The target is the UPF0145 protein CSW64_14665 from Caulobacteraceae. Its binding site combines a largely hydrophobic helical surface with adjoining loops and strands that carry aromatic, polar and acidic side chains.

Target sequence: MLITTTPFIEGQPVRAYKGAIYAQSILGANVVIDLLGAIRDFIGGHSRSYERVLARAREDAMKNLVKEAEKLGANAIIAVDLDYNTVGPQAQMLMVSVSGTAVVI

The starting design is a helical minibinder of 79 residues: SPEEASVAANLITLMLLAEDMAYSAEKAERKIARFFRQNPDADKSIELLKSIKDKMSPENKEFGEFIIKVYDKVKAEQQ

All structures and effects on binding described here are computed rather than measured. Each variant alters the binder's parent sequence, meaning the best design so far, and its changes are carried forward only where stated.

The first variant combines p.Ser6Ala, p.Ile12Tyr, p.Met15Phe and p.Asn60Leu. Binder Ser6 hydrogen-bonds to the backbone of target Ala91, Ile12 rests against target Leu35 and Ile39, Met15 has no steady partner, and Asn60 grazes target Tyr50. Predicted affinity falls sharply. No reliable bound arrangement emerges; crowding by the aromatic rings or loss of the serine hydroxyl could be responsible.

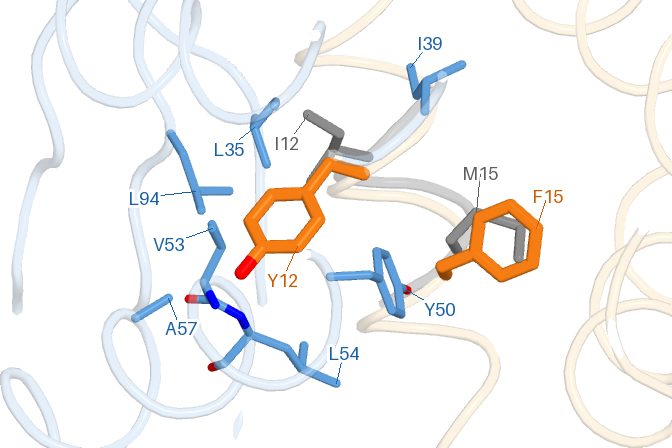
Binder changes p.Ile12Tyr and p.Met15Phe near target Leu35, Ile39 and Tyr50, with old side chains gray, new ones orange and target residues blue. Only one of the repeated predictions is pictured each time, with dashes for its possible hydrogen bonds; only those that persist from model to model count as bonds in the text.

The changes p.Ala5Val and p.Lys31Leu replace an alanine touching target Ile33 and Gln92 and a lysine that engages target Asp81 by a salt bridge, the Leu82 backbone by a hydrogen bond and Asp83 by packing. Predicted binding is about the same. Valine adds contact with target Val32, while leucine only brushes Asp83, so opposing effects may cancel.

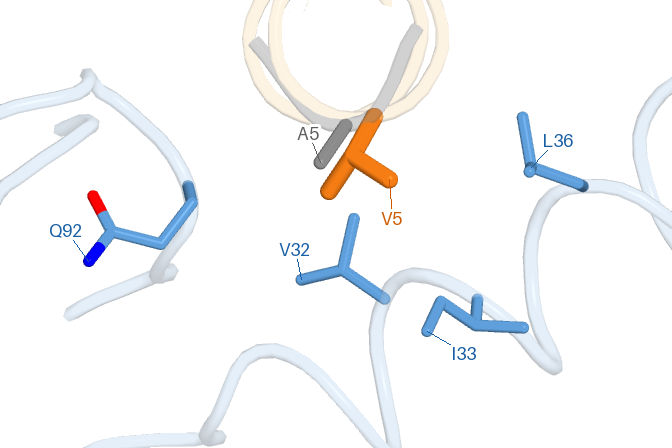
Binder p.Ala5Val beside target Val32, Ile33 and Gln92.

In p.Ala8Ile with p.Asn39Phe, the original alanine lies against target Leu36, and the loop asparagine hydrogen-bonds to target Thr86. The predicted loss is large. The complex cannot be modelled with confidence, perhaps because one or both replacements are too bulky.

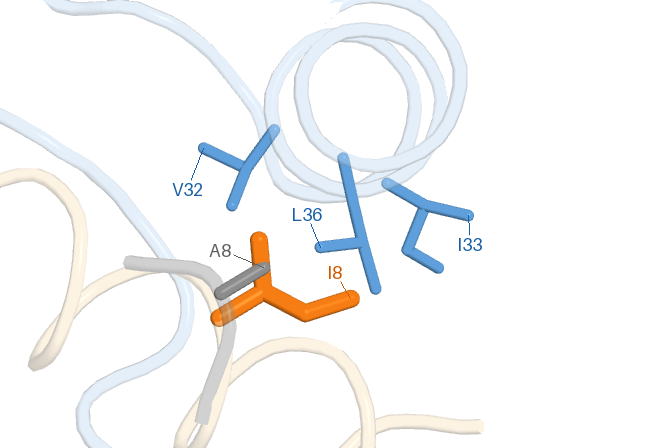
Binder p.Ala8Ile with target Val32, Ile33 and Leu36.

Both p.Glu4Thr and p.Leu16Arg fall in the binder's first helix, where the glutamate skims target Leu36 and the leucine nestles among target Leu54, Tyr84 and Leu94. This variant comes out far behind in the prediction. Its placement is uncertain, and the cost of burying a charge in that hydrophobic patch is a plausible cause.

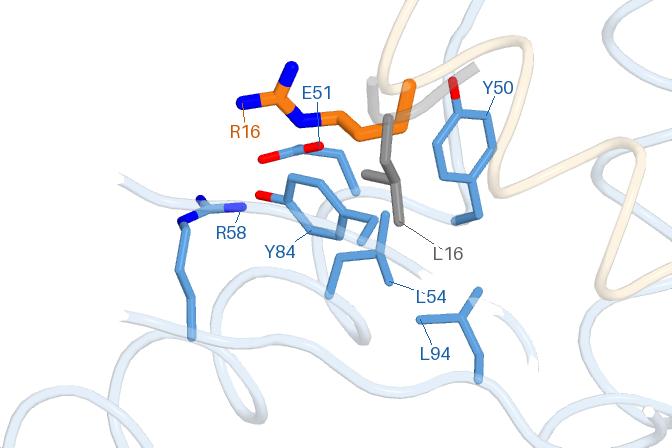
Binder p.Leu16Arg among target Leu54, Arg58, Tyr84 and Leu94.

Another variant carries p.Ala9Thr, p.Leu17Tyr, p.Asp20Glu and p.Ser57Ala. Binder Ala9 meets target Thr86 and Gln92, Leu17 leans on target Tyr84, Asp20 sits near the similarly charged target Asp81, and Ser57 lacks a consistent contact. Predicted binding is much weaker, with no dependable pose. Larger side chains may obstruct the first helix, although no single change is isolated.

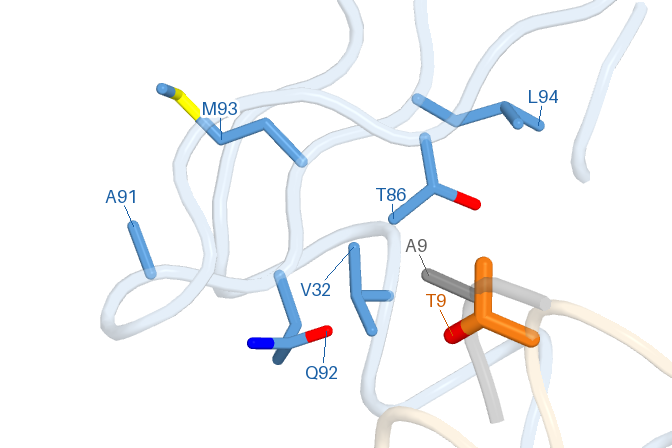
Binder p.Ala9Thr near target Val32, Thr86 and Gln92.

Next come p.Asp20Gln, p.Lys55Arg, p.Ile68Leu and p.Lys73Glu. The aspartate faces target Asp81, binder Lys55 in the third helix touches target Ile43, and the other two, in the fourth helix, make no steady contact. Predicted affinity rises, and all four changes enter the parent sequence. Glutamine hydrogen-bonds to the backbone of target Leu82, while arginine keeps the Ile43 contact and bonds backbone to backbone with target Gly44. Relief of charge repulsion probably helps, but the credit cannot be divided.

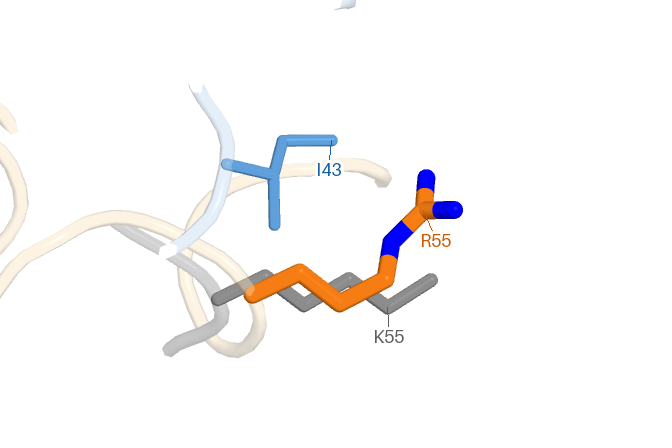
Binder p.Lys55Arg beside target Ile43.

The pair p.Asn10Ser and p.Leu16Asp replaces a hydrogen-bond partner of target Thr86 and the leucine set among target Leu54, Tyr84 and Leu94. The predicted effect is negative. Serine hardly reaches Thr86, whereas aspartate forms a salt bridge with target Arg58 and a hydrogen bond with Tyr84 but loses Leu94. Such polar contacts may not repay the cost of stripping water from a carboxylate.

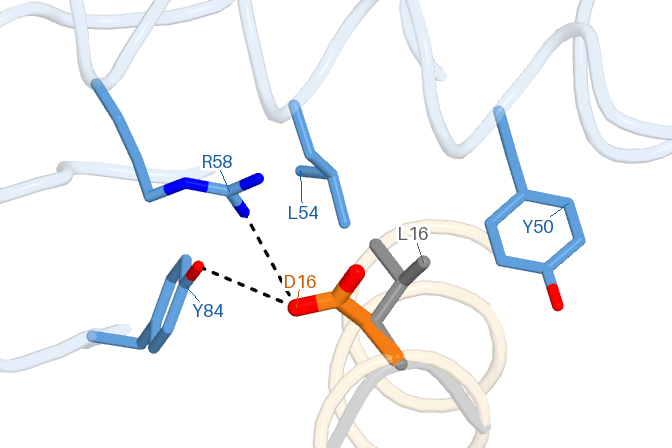
Binder p.Leu16Asp with target Leu54, Arg58 and Tyr84, the old binder superimposed on the new pose.

With p.Ser6Gln and p.Lys31Arg, the residues replaced are the serine bonded to target Ala91 and the second-helix lysine spanning target Asp81, Leu82 and Asp83. Predicted affinity is essentially unchanged. Glutamine bonds to the backbone of target Gln90 instead, and arginine preserves the lysine's contacts while adding a salt bridge to Asp83. Hydrogen bonds to target Thr86 disappear, possibly offsetting that addition.

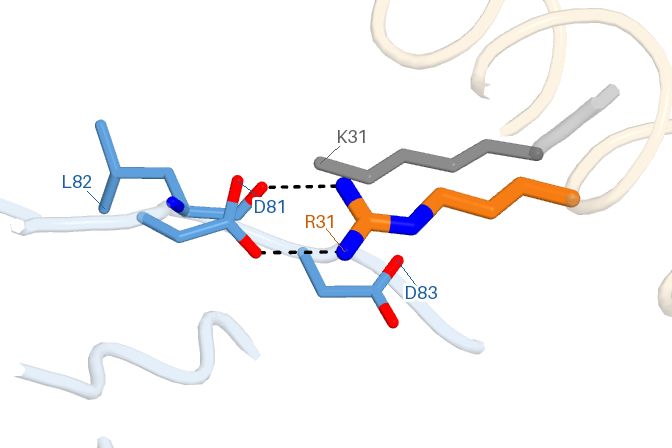
Binder p.Lys31Arg alongside target Asp81, Leu82 and Asp83.

The changes p.Leu11Lys and p.Arg55Leu affect a leucine that scarcely meets target Leu36 and the arginine beside target Ile43 and Gly44. A large predicted loss follows, and the binder finds no convincing position. The small contacts involved do not readily explain this; the lysine might disturb the binder's own packing.

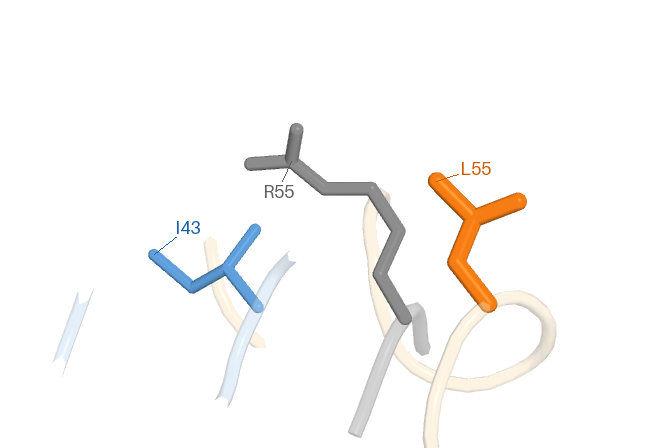
Binder p.Arg55Leu next to target Ile43.

A further variant joins p.Thr13Asn, p.Leu16Trp and p.Met56Thr. The threonine lies over target Tyr84 and Asn85 and hydrogen-bonds to Thr86, the leucine occupies its hydrophobic patch, and the loop methionine grazes target Ile43 and Gly44. Predicted affinity falls steeply. No trustworthy complex results, and one possibility is that tryptophan, though hydrophobic, exceeds the available space.

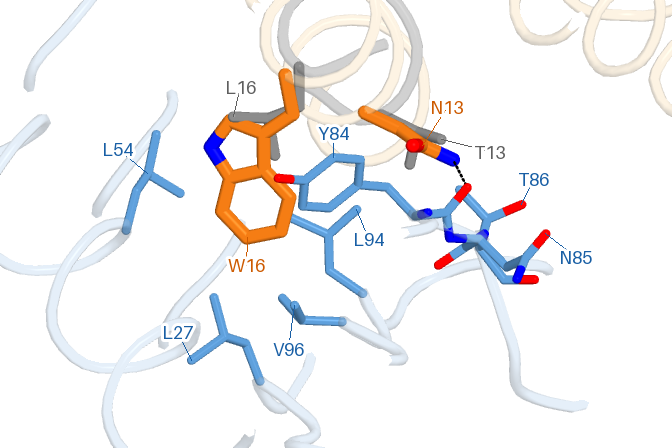
Binder p.Leu16Trp and p.Thr13Asn with target Leu54, Tyr84, Asn85 and Thr86.

The set p.Ile12Pro, p.Glu19Asn, p.Arg55Ile and p.Asn60Ser alters residues that respectively touch target Val32 and Leu35, pair with Arg58, meet Ile43 and Gly44, and rest on Phe42. The predicted effect is strongly negative, leaving the bound geometry unresolved. Proline, which cannot donate a backbone hydrogen bond, may distort the first helix.

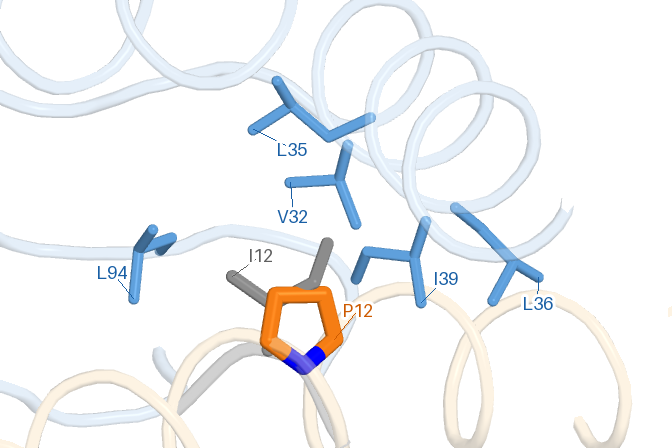
Binder p.Ile12Pro near target Val32, Leu35 and Ile39, the variant superimposed on the earlier design's pose.

In p.Ser57Asn, p.Asn60Lys and p.Gly64Ala, the loop serine lightly touches target Phe42, Gly44 and Gly45, the asparagine rests on Phe42, and the glycine has no regular target partner. The variant comes out ahead in the prediction and becomes the parent sequence. Its contacts do not explain why: packing against Phe42 is lost, as is the salt bridge from binder Glu19 to target Arg58. Alanine in place of glycine may stabilize the fourth helix.

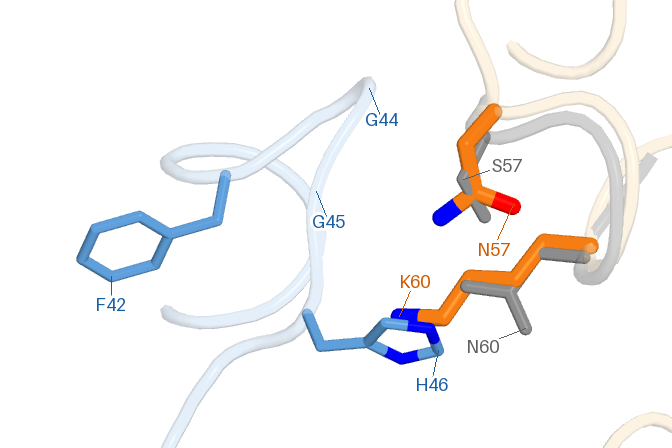
Binder p.Ser57Asn and p.Asn60Lys near target Phe42, Gly44 and Gly45.

The changes p.Val7Ile and p.Asn10Lys replace a valine without steady target contact and the asparagine hydrogen-bonded to target Thr86. Predicted binding is stronger, and both are retained. Isoleucine gains no partner, and lysine lies against Thr86 without the hydrogen bond. Both newcomers suit a helix better than their predecessors, which may account for a gain that the contacts leave unexplained.

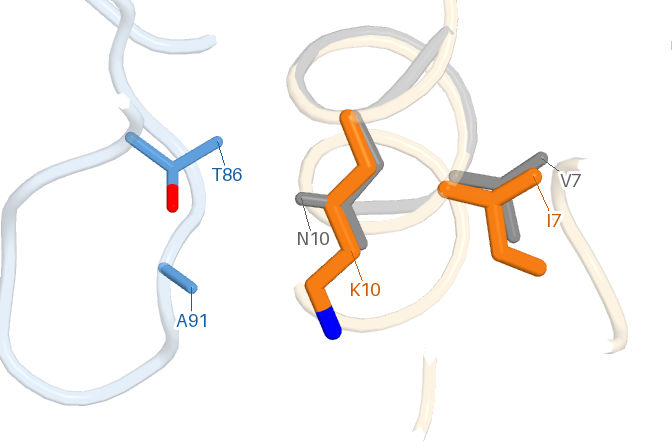
Binder p.Asn10Lys and p.Val7Ile with target Thr86 and Ala91.

Of the residues altered by p.Thr13Val, p.Ala25Glu and p.Val70Thr, only binder Thr13 consistently touches the target, at Tyr84 and Asn85. Predicted affinity stays roughly level. The valine replacing it keeps those contacts and reaches target Leu94, suggesting that a compact, branched shape matters more here than the hydroxyl.

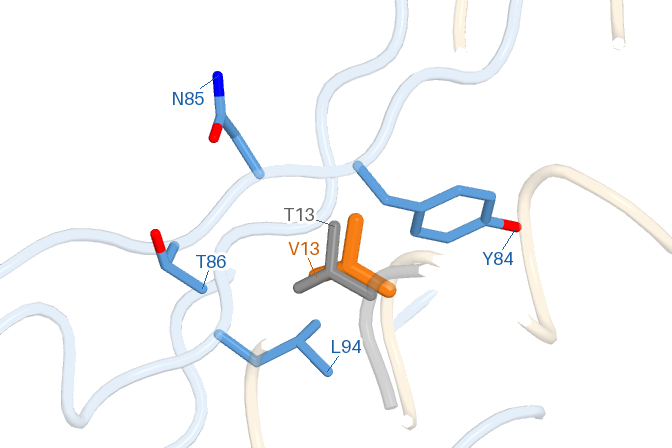
Binder p.Thr13Val against target Tyr84, Asn85 and Leu94.

The pair p.Glu4Leu and p.Ala9Gln changes a glutamate that brushes target Ile33 and an alanine seated on target Gln92. The result is a predicted loss. Leucine makes no steady contact; glutamine hydrogen-bonds to target Tyr50 and adds packing with Met93. However, binder Ala5 loses target Ala29 and Ile33, and binder Ala8 loses target Leu36, as though the longer side chain displaces the helix.

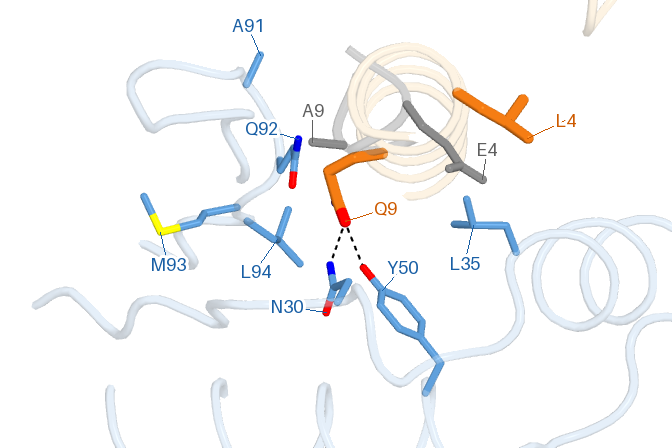
Binder p.Ala9Gln and p.Glu4Leu with target Tyr50, Gln92 and Met93.

Another combination is p.Ser6Ala, p.Ala9Leu, p.Arg55Ala and p.Lys60Leu. The serine bonds to the target backbone at Gln90 and Ala91, the alanine meets target Gln92, the arginine meets target Ile43, and the lysine has no steady partner. Predicted binding is far weaker. Binder Leu9 adds contacts with target Val32, Thr86 and Met93, and Leu60 reaches target Phe42. Yet the serine's hydrogen bonds vanish, Ile43 packing dwindles, and binder Pro2 and Ala5 lose contacts, again suggesting an unseated first helix.

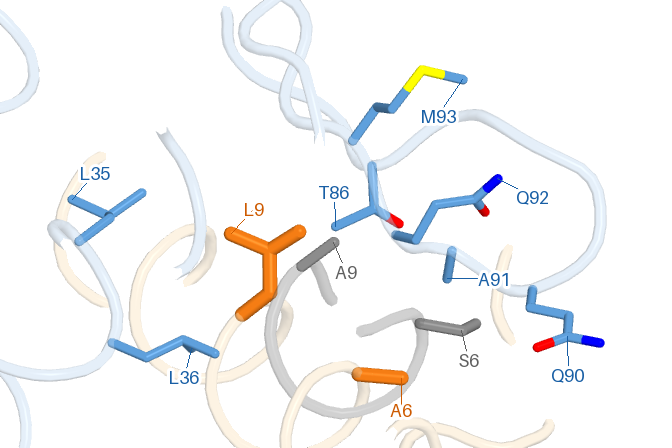
Binder p.Ala9Leu and p.Ser6Ala near target Thr86, Gln90, Ala91 and Gln92.

The best design overall carries p.Val7Ile, p.Asn10Lys, p.Asp20Gln, p.Lys55Arg, p.Ser57Asn, p.Asn60Lys, p.Gly64Ala, p.Ile68Leu and p.Lys73Glu. It comes out far ahead of the start in the prediction, with a confidently modelled interface.

Final sequence: SPEEASIAAKLITLMLLAEQMAYSAEKAERKIARFFRQNPDADKSIELLKSIKDRMNPEKKEFAEFILKVYDEVKAEQQ

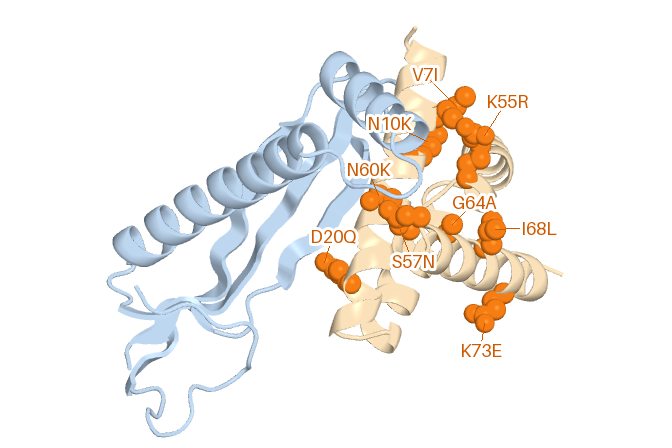
The final complex, with the target pale blue, the binder pale orange and side chains that differ from the start as orange spheres.

Against this target, the predictions favor a closely fitting first helix. Binder positions 8 and 9 suit alanine, position 5 appears to accept alanine or valine, and position 6 suits a hydrogen-bond donor for the target loop at Gln90 and Ala91. Aliphatic binder residues Ile12, Leu16 and Leu17 cover target Val32, Leu35, Ile39, Leu54 and Tyr84, with threonine or valine at position 13 alongside. Facing target Asp81 to Asp83, the models favor neutral Gln20 and positive side chains at binder positions 27, 31 and 34. In the final model, binder Glu19 pairs with target Arg58, and binder Arg55 covers target Ile43.

Because the changes come in groups, individual preferences remain inferences. The predictions nevertheless argue against bulk at positions 8 and 9, tyrosine or proline at 12, charge or tryptophan at 16, acid at 20 and shorter nonpolar residues at 55. They favor keeping the whole helix seated over gaining a local contact at the expense of its neighbors.